How can a small helical protein grip a surface where oily side chains lie beside charged ones? Covering a hydrophobic patch releases water, but covering a charge is costly unless it gains a partner. That is the problem posed by our target, a Sphingomonas protein annotated as a Tat (twin-arginine translocation) pathway signal sequence.

Target sequence: MITHTTRRALIGGAGLFAVAGGIAITSQAKGATLPAVDRTAWDQAFKAMTEANRAYDAAEVWYDRADTAGTATDAMYAEYERYGEAQYETTWTLFAIPAPDRMALLWKTEYLFGDHMGANGSSPSWAAHVMEWYMADQRRLLGQEAR

Starting minibinder, 69 residues: MEEYSPEIEEALEEAEEDLDEIIEEAEEEGDPEDVLEAIFEYIMSQDNPEVRIFAAKQYLRVFRRYFLA

Modelled complex:
């Protein structure tokens, strides 16, 4: 359950995406050869997101303790927000990388359409960017020529 | 299931009927990827969060059925 007391920076900073890094790979989806996909960029981004998620979770515990004790400062809040920004940035970087295979596509699918973050998404502009990347992956990996 | 308002329950019943029709029609025309696209377009057309969640579950079910074996 999201409280209304702390305003997370869910948007805005997304302009830091490594748009150039992952997107160029899609030009190689001459479909019939999917099994020979280089996973390096995806795996690196996935690890970065996983580490950022863990750091953000720890920062949330740390900040919540201070907030509950009445000792939270503006500087502590700003540091907590930096972790949230990093988590957001690494997630968008990962989504911008073409999924190398159907298991990576499954991860994107469950992220977008699963209960925890799902299709109940908050913003059309958020959905439009992410959904364009997702649909390109879906067509490339699941289209008739990939079967 | 927990109590939804009557309005939400009715919306979910309509969504179930609509999605069943969309899925059946797309399956008859034969390409499972087209089924996913039709459900995706349905999700994007809906404002009701509960309907979107329900449709997203159908999307995942179809994905798993046809593309993960």
């Amino acid at each position: 359950m999201i409280t209304h007391t702390t305003r997370r920076a869910l948007i805005g900073g997304a302009g830091l995406f490594a748009v150039a890094g992952g997107i160029a790979i899609t030009s190689q989806a001459k479909g019939a050869t999917l099994p020979a996909v280089d996973r390096t960029a995806w795996d690196q981004a996935f690890k970065a997101m996983t580490e950022a998620n863990r750091a953000y979770d720890a920062a949330e515990v740390w900040y919540d303790r201070a907030d509950t004790a009445g000792t939270a400062t503006d500087a502590m809040y700003a540091e907590y927000e930096r972790y949230g920004e990093a988590q957001y940035e690494t997630t968008w970087t990962l989504f911008a990388i073409p999924a190398p295979d159907r298991m990576a596509l499954l991860w994107k699918t469950e992220y977008l359409f699963g209960d925890h973050m799902g299709a109940n998404g908050s913003s059309p502009s958020w959905a439009a960017h992410v959904m364009e990347w997702y649909m390109a992956d879906q067509r490339r990996l699941l289209g008739q020529e990939a079967r | 299931m927990e109590e939804y308002s009557p309005e939400i329950e009715e919306a979910l019943e309509e969504a179930e009927e609509d999605l069943d029709e969309i899925i059946e029609e797309a399956e008859e025309e034969g390409d499972p990827e087209d089924v996913l696209e039709a459900i995706f377009e349905y999700i994007m057309s809906q404002d009701n969060p509960e309907v979107r969640i329900f449709a997203a579950k159908q999307y995942l079910r179809v994905f798993r059925r046809y593309f993960l074996a």

All structures and binding outcomes here are computed, and none is measured. Each variant is made from, and compared with, the best design so far, called the parent.

What happens when R64Y puts an aromatic ring in place of a positive charge on binder helix 3?

Result: Predicted affinity rises, and this variant becomes the parent. Arg64 forms a salt bridge with target Glu110, whereas tyrosine both hydrogen-bonds to that glutamate and lies against it. The binder also shifts, moving its Phe67 from target Leu142 to Arg102 and Leu106, so the benefit may extend beyond the edited site.

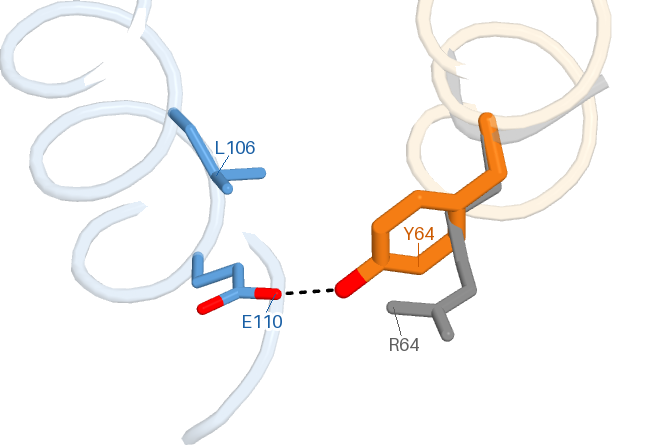
R64Y beside target Leu106 and Glu110, with the old binder laid onto the new pose, the old side chain gray, the new one orange and target residues blue. The close-ups each come from a single predicted structure, whose polar contacts are dashed; the text goes by what most predictions agree on, which may be fewer bonds.

What if helix 3 trades hydrophobic side chains through L60M and F63L?

Result: The pair is computed to be strongly unfavorable. In the parent, Leu60 touches target Glu110 and Phe113, while Phe63 nestles among target Leu105, Leu106, Thr109 and Leu142. The variant has no reliable placement, perhaps because leucine cannot fill the ring's space, though either edit could be responsible.

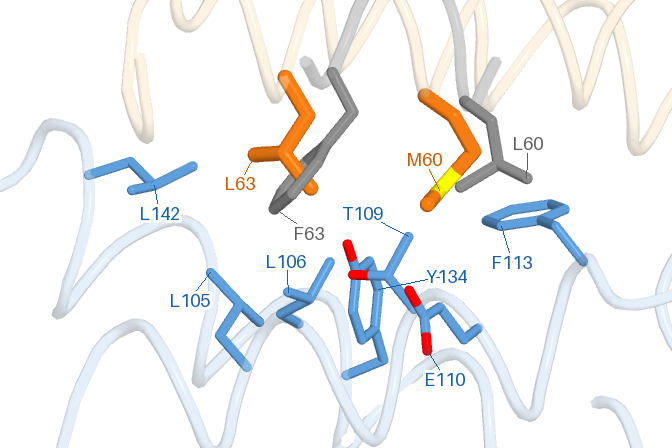
L60M and F63L with target Leu105, Leu106, Thr109, Phe113 and Leu142.

How does L36I on helix 2 fare together with A56H on helix 3?

Result: Predicted affinity falls sharply. The parent's Leu36 rests against target Gln138, and its Ala56 against target Phe113. No dependable complex emerges, so we can only suspect that histidine crowds the interface or that branched isoleucine suits the helix less well.

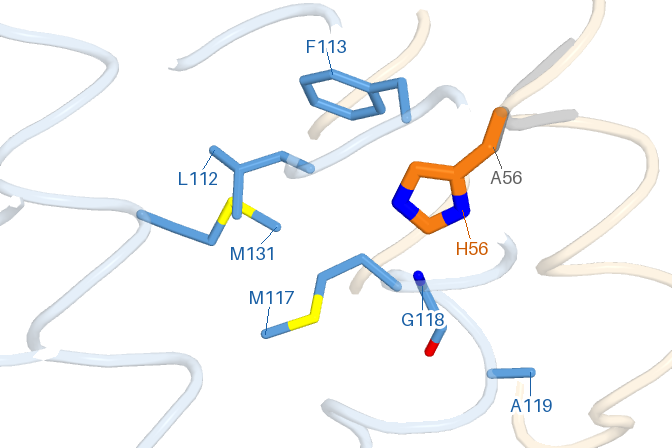
A56H laid onto the parent's pose, near target Leu112, Phe113 and Met117.

What comes of editing four glutamates, with E9L and E29S on helix 1 and E33A and E37D on helix 2?

Result: Predicted affinity rises greatly, and all four edits carry forward. Binder position 9 stays off the interface, and Ser29 only grazes target Gln144. Where Glu33 hardly met the target, Ala33 lies against its Arg139 and makes a backbone hydrogen bond to its Gln138. Asp37 keeps the contact with target Met135 and the salt bridge to Arg139, adding a hydrogen bond to Gln138. The binder's Asp31 now engages target Arg139 and Gln144. Shorter side chains may let this region settle closer.

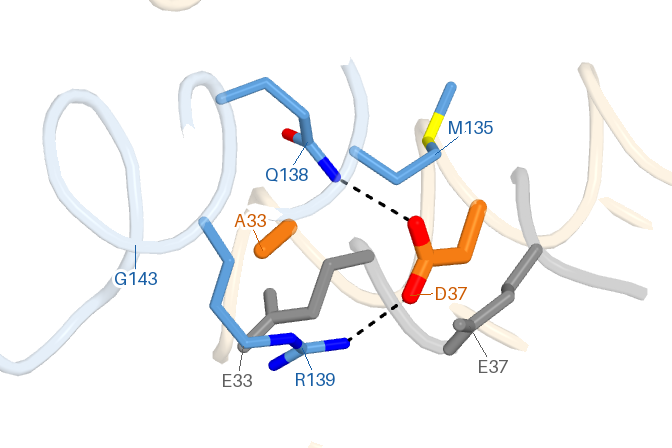
E37D and E33A with target Met135, Gln138 and Arg139.

Where does the combination L36M, F40Y, A56H and L68I, across helices 2 and 3, take us?

Result: It is computed to be highly unfavorable. The edited residues keep their target partners, and position 68 still has none. Binder Asp31 loses its salt bridge to target Arg139, but the contacts do not reveal which edit causes the drop.

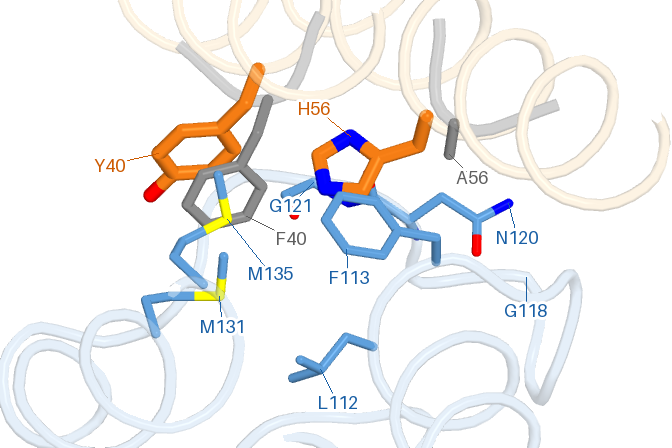
F40Y and A56H near target Phe113, Met131 and Met135.

What does A33E, returning glutamate to helix 2, do alone?

Result: Predicted affinity falls steeply. Glutamate only brushes the target, giving up alanine's backbone hydrogen bond to target Gln138. Binder Asp31 also leaves target Arg139 and Gln144 for Arg147. This reversal isolates Ala33 as important, probably because its small size allows a close approach.

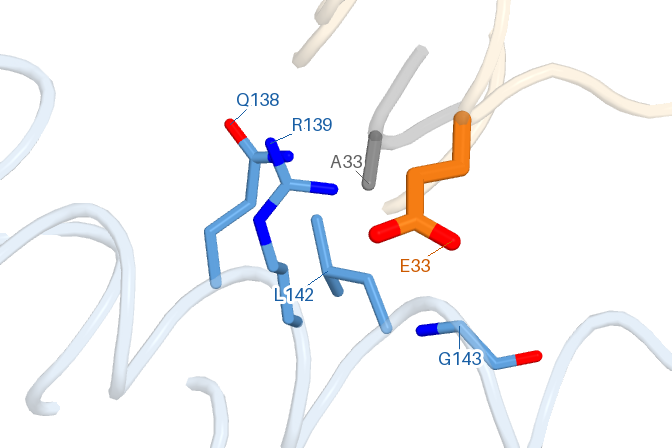
A33E with target Gln138, Arg139, Leu142 and Gly143.

And D31Y, in the loop before helix 2?

Result: This edit is computed to be very unfavorable. Asp31 pairs with target Arg139 and hydrogen-bonds to the backbone of target Gln144, while tyrosine finds no lasting partner. The binder shifts, and its Ala33 and Asp34 also release Arg139, suggesting that the carboxylate anchors this whole corner.

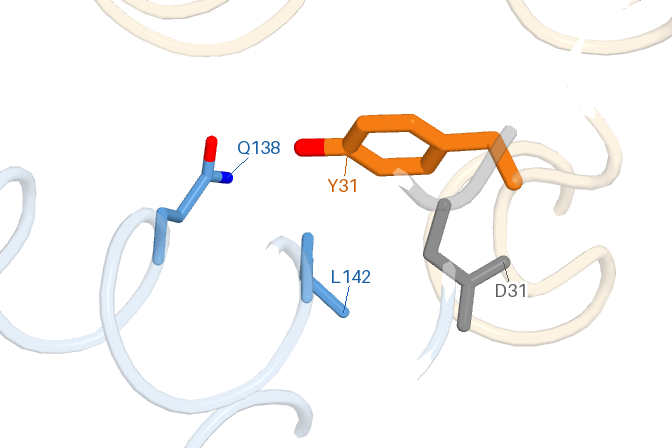
D31Y near target Gln138 and Leu142, with the old binder laid onto the new pose.

What follows when two phenylalanines change, through F40E and F67Y?

Result: There is a large fall in predicted affinity. The parent's Phe40 covers target Phe113, Met131 and Met135, and its Phe67 meets target Arg102 and Leu106. The variant cannot be placed with confidence. Burying a glutamate in an oily patch is a likely cost.

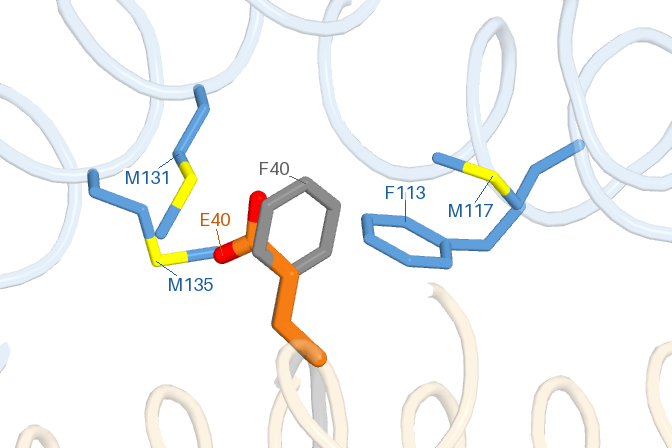
F40E laid onto the parent's pose, among target Phe113, Met131 and Met135.

How do the aromatic edits D31W and F40Y behave together?

Result: They are computed to be strongly unfavorable, and the bound arrangement is uncertain. Tryptophan cannot reproduce Asp31's salt bridge to target Arg139, while Tyr40 would bring a hydroxyl toward the target's methionines. Either could contribute.

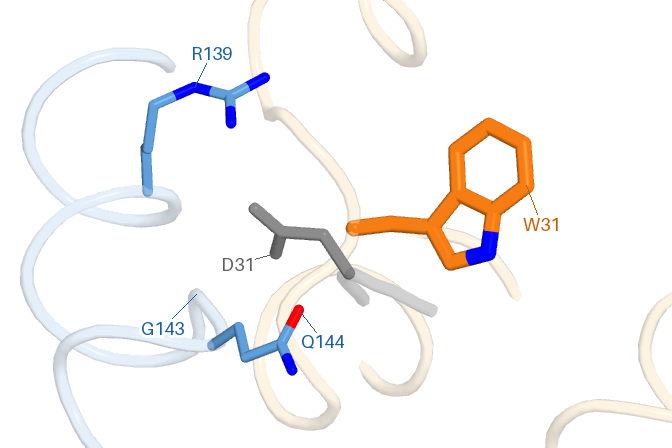
D31W laid onto the parent's pose, beside target Arg139, Gly143 and Gln144.

What about Y64F with F67E, near the end of helix 3?

Result: Predicted affinity falls a long way, with no trustworthy pose. Phe64 lacks the hydroxyl for bonding to target Glu110. Glu67 might seem a match for target Arg102, but it removes the ring that lies against that arginine and Leu106.

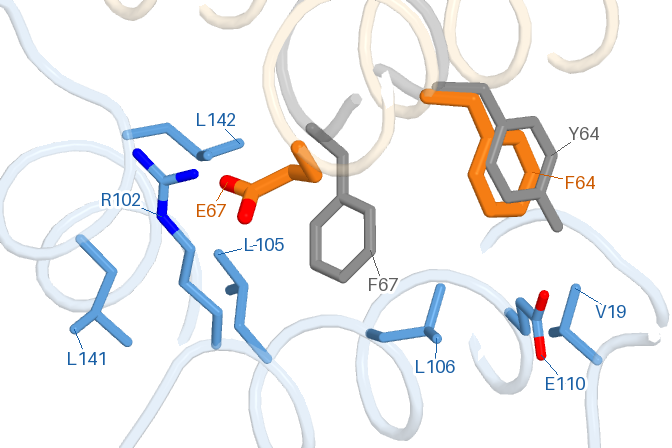
F67E and Y64F laid onto the parent's pose, near target Arg102, Leu106 and Glu110.

What if F67Y is paired with P32V, at the start of helix 2?

Result: Predicted affinity falls. Tyr67 keeps phenylalanine's contacts with target Arg102 and Leu106, and Val32 settles against target Leu142, which proline only skims. These contacts leave the decline unexplained.

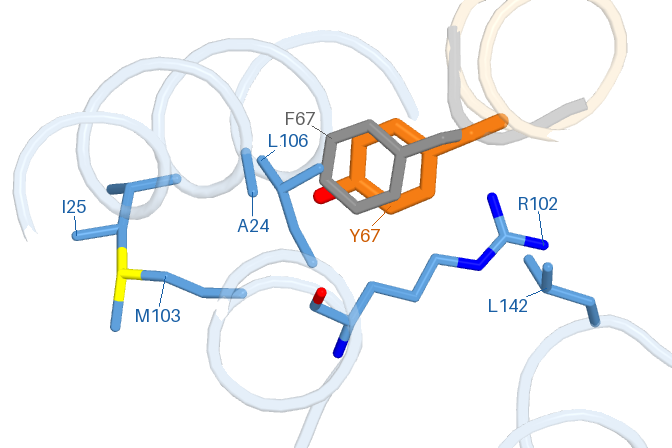
F67Y with target Arg102, Met103 and Leu106.

How does the binder respond to D37Y, F40L, L60H and F67L at once?

Result: The set is computed to be highly unfavorable. Leu40 adds target Tyr134 to its neighbors, and His60 hydrogen-bonds to target Glu110 and the Phe113 backbone. However, Tyr37 forfeits the salt bridge to target Arg139, and Leu67 scarcely reaches target Leu106. The new contacts apparently do not repay the losses.

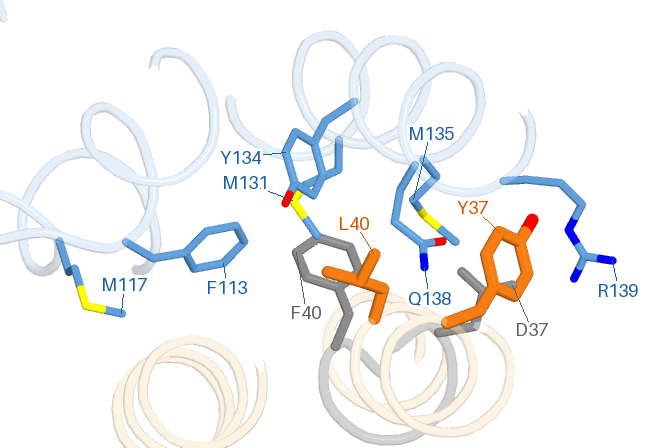
F40L and D37Y with target Phe113, Tyr134, Met135 and Arg139.

What difference does a single hydroxyl make, added to helix 3 by F63Y?

Result: Predicted affinity falls. The ring still meets target Leu106, Thr109 and Leu142 but loses Leu105. Farther away, binder Asp31 and Ala33 lose polar links to the target. The hydroxyl may sit poorly among leucines and nudge the binder aside.

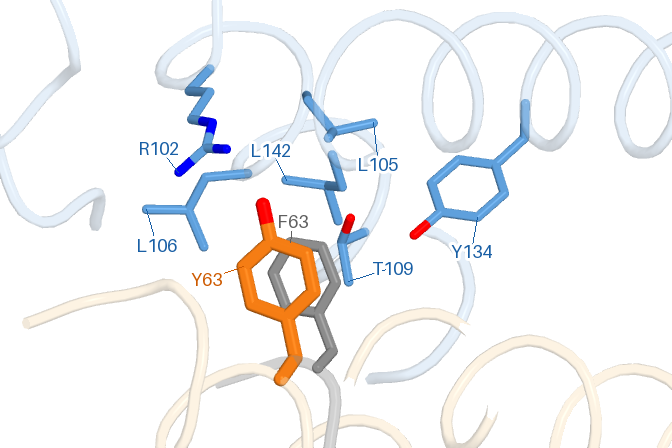
F63Y among target Leu105, Leu106, Thr109 and Leu142.

What should we expect from F40V and M44R on helix 2, with Y59L and L68R on helix 3?

Result: Together they are computed to be very unfavorable. The binder shifts, and Val40 retains only a glancing contact with target Phe113. Leu59 keeps Phe113 but loses tyrosine's hold on target Thr109 and Tyr134. Neither arginine finds a steady partner. The smaller side chains plausibly leave the hydrophobic center underfilled.

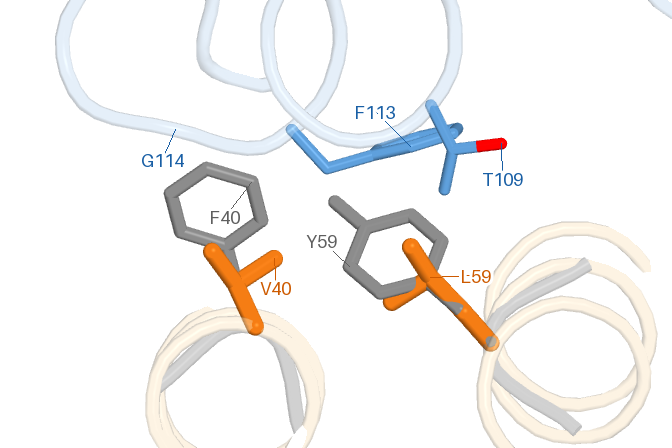
F40V and Y59L near target Thr109 and Phe113, with the old binder laid onto the new pose.

What does F40I do alongside A69Q, at the binder's C-terminus?

Result: The pair is computed to be favorable, giving a new parent. Ile40 keeps target Phe113, Met131 and Met135 and adds Tyr134. Gln69, unlike alanine, lightly touches target Lys30 and Arg147, and binder Pro32 now meets Arg147 too. Isoleucine may fit the patch more snugly, but neither edit is tested alone.

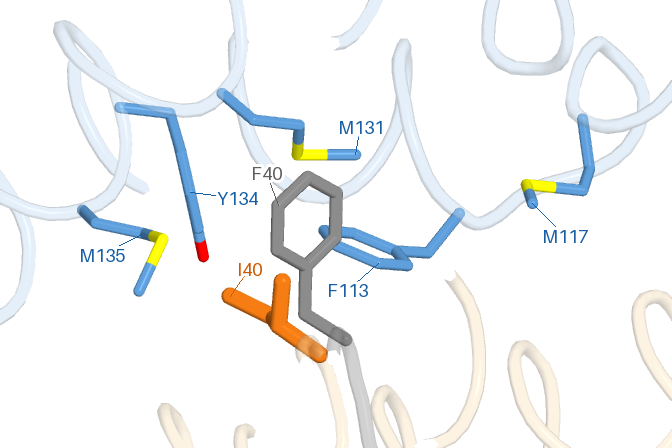
F40I with target Phe113, Met131, Tyr134 and Met135.

What happens when Y59W swaps one aromatic for another on helix 3?

Result: Predicted affinity falls sharply, and no convincing complex forms. Tyr59 fits against target Thr109, Phe113 and Tyr134 and hydrogen-bonds to the last. Tryptophan is bulkier and lacks the hydroxyl, so it probably disturbs both fit and bonding.

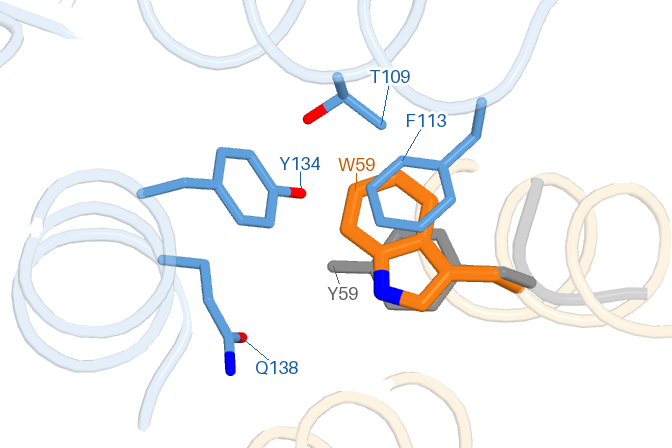
Y59W laid onto the parent's pose, near target Thr109, Phe113 and Tyr134.

And if Y59W comes with L68S?

Result: This too is computed to be strongly unfavorable, with the pose unresolved. The parent's Leu68 has no stable target contact, and Y59W alone suffices for a large loss, so tryptophan is the likelier cause.

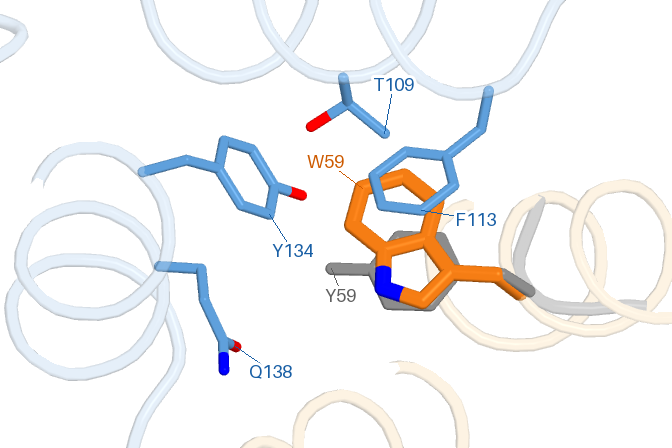
Y59W from this variant laid onto the parent's pose, with target Phe113, Tyr134 and Gln138.

What is the effect of I43G on helix 2 with Y64E on helix 3?

Result: Predicted affinity falls heavily, leaving no reliable placement. Glycine removes the side chain that touches target Phe113 and may loosen the helix, while Glu64 could repel target Glu110, the tyrosine's partner.

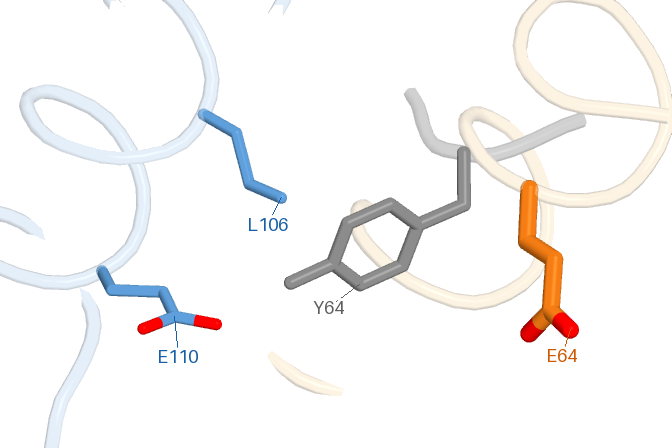
Y64E beside target Leu106 and Glu110.

The best design overall is the F40I and A69Q variant, which inherits E9L, E29S, E33A, E37D and R64Y. Its interface is confidently modelled, and its predicted affinity is far above that of the start.

Final sequence: MEEYSPEILEALEEAEEDLDEIIEEAEESGDPADVLDAIIEYIMSQDNPEVRIFAAKQYLRVFYRYFLQ

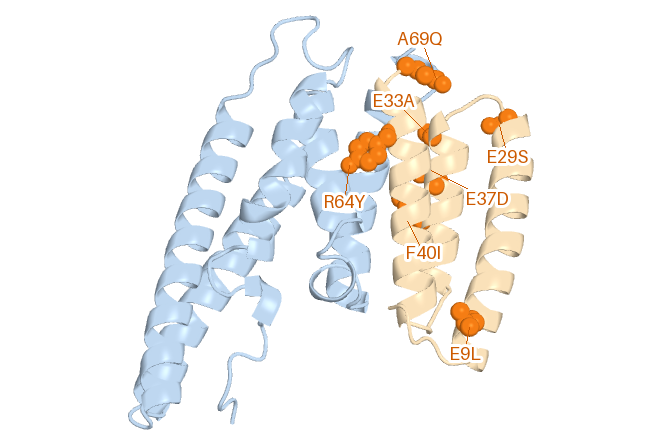
The final complex, with the target pale blue, the binder pale orange and side chains that differ from the start as orange spheres.

So what does this target want? The predictions favor a closely fitted hydrophobic center, with binder Ile40, Ile43, Ala56, Tyr59 and Leu60 around target Phe113, and Tyr59 hydrogen-bonding to target Tyr134. Alongside, they favor phenylalanines at binder positions 63 and 67 against target Leu106 and its neighbors, and tyrosine over arginine at 64, facing target Glu110. Near target Gln138 and Arg139, they favor a small residue at binder position 33, flanked by aspartates at 31 and, less certainly, 37.

Single edits argue against tyrosine at binder positions 31 and 63, glutamate at 33 and tryptophan at 59. Combined edits suggest, more tentatively, avoiding acids at 40, 64 and 67, histidine at 56, and side chains too small to cover the hydrophobic center.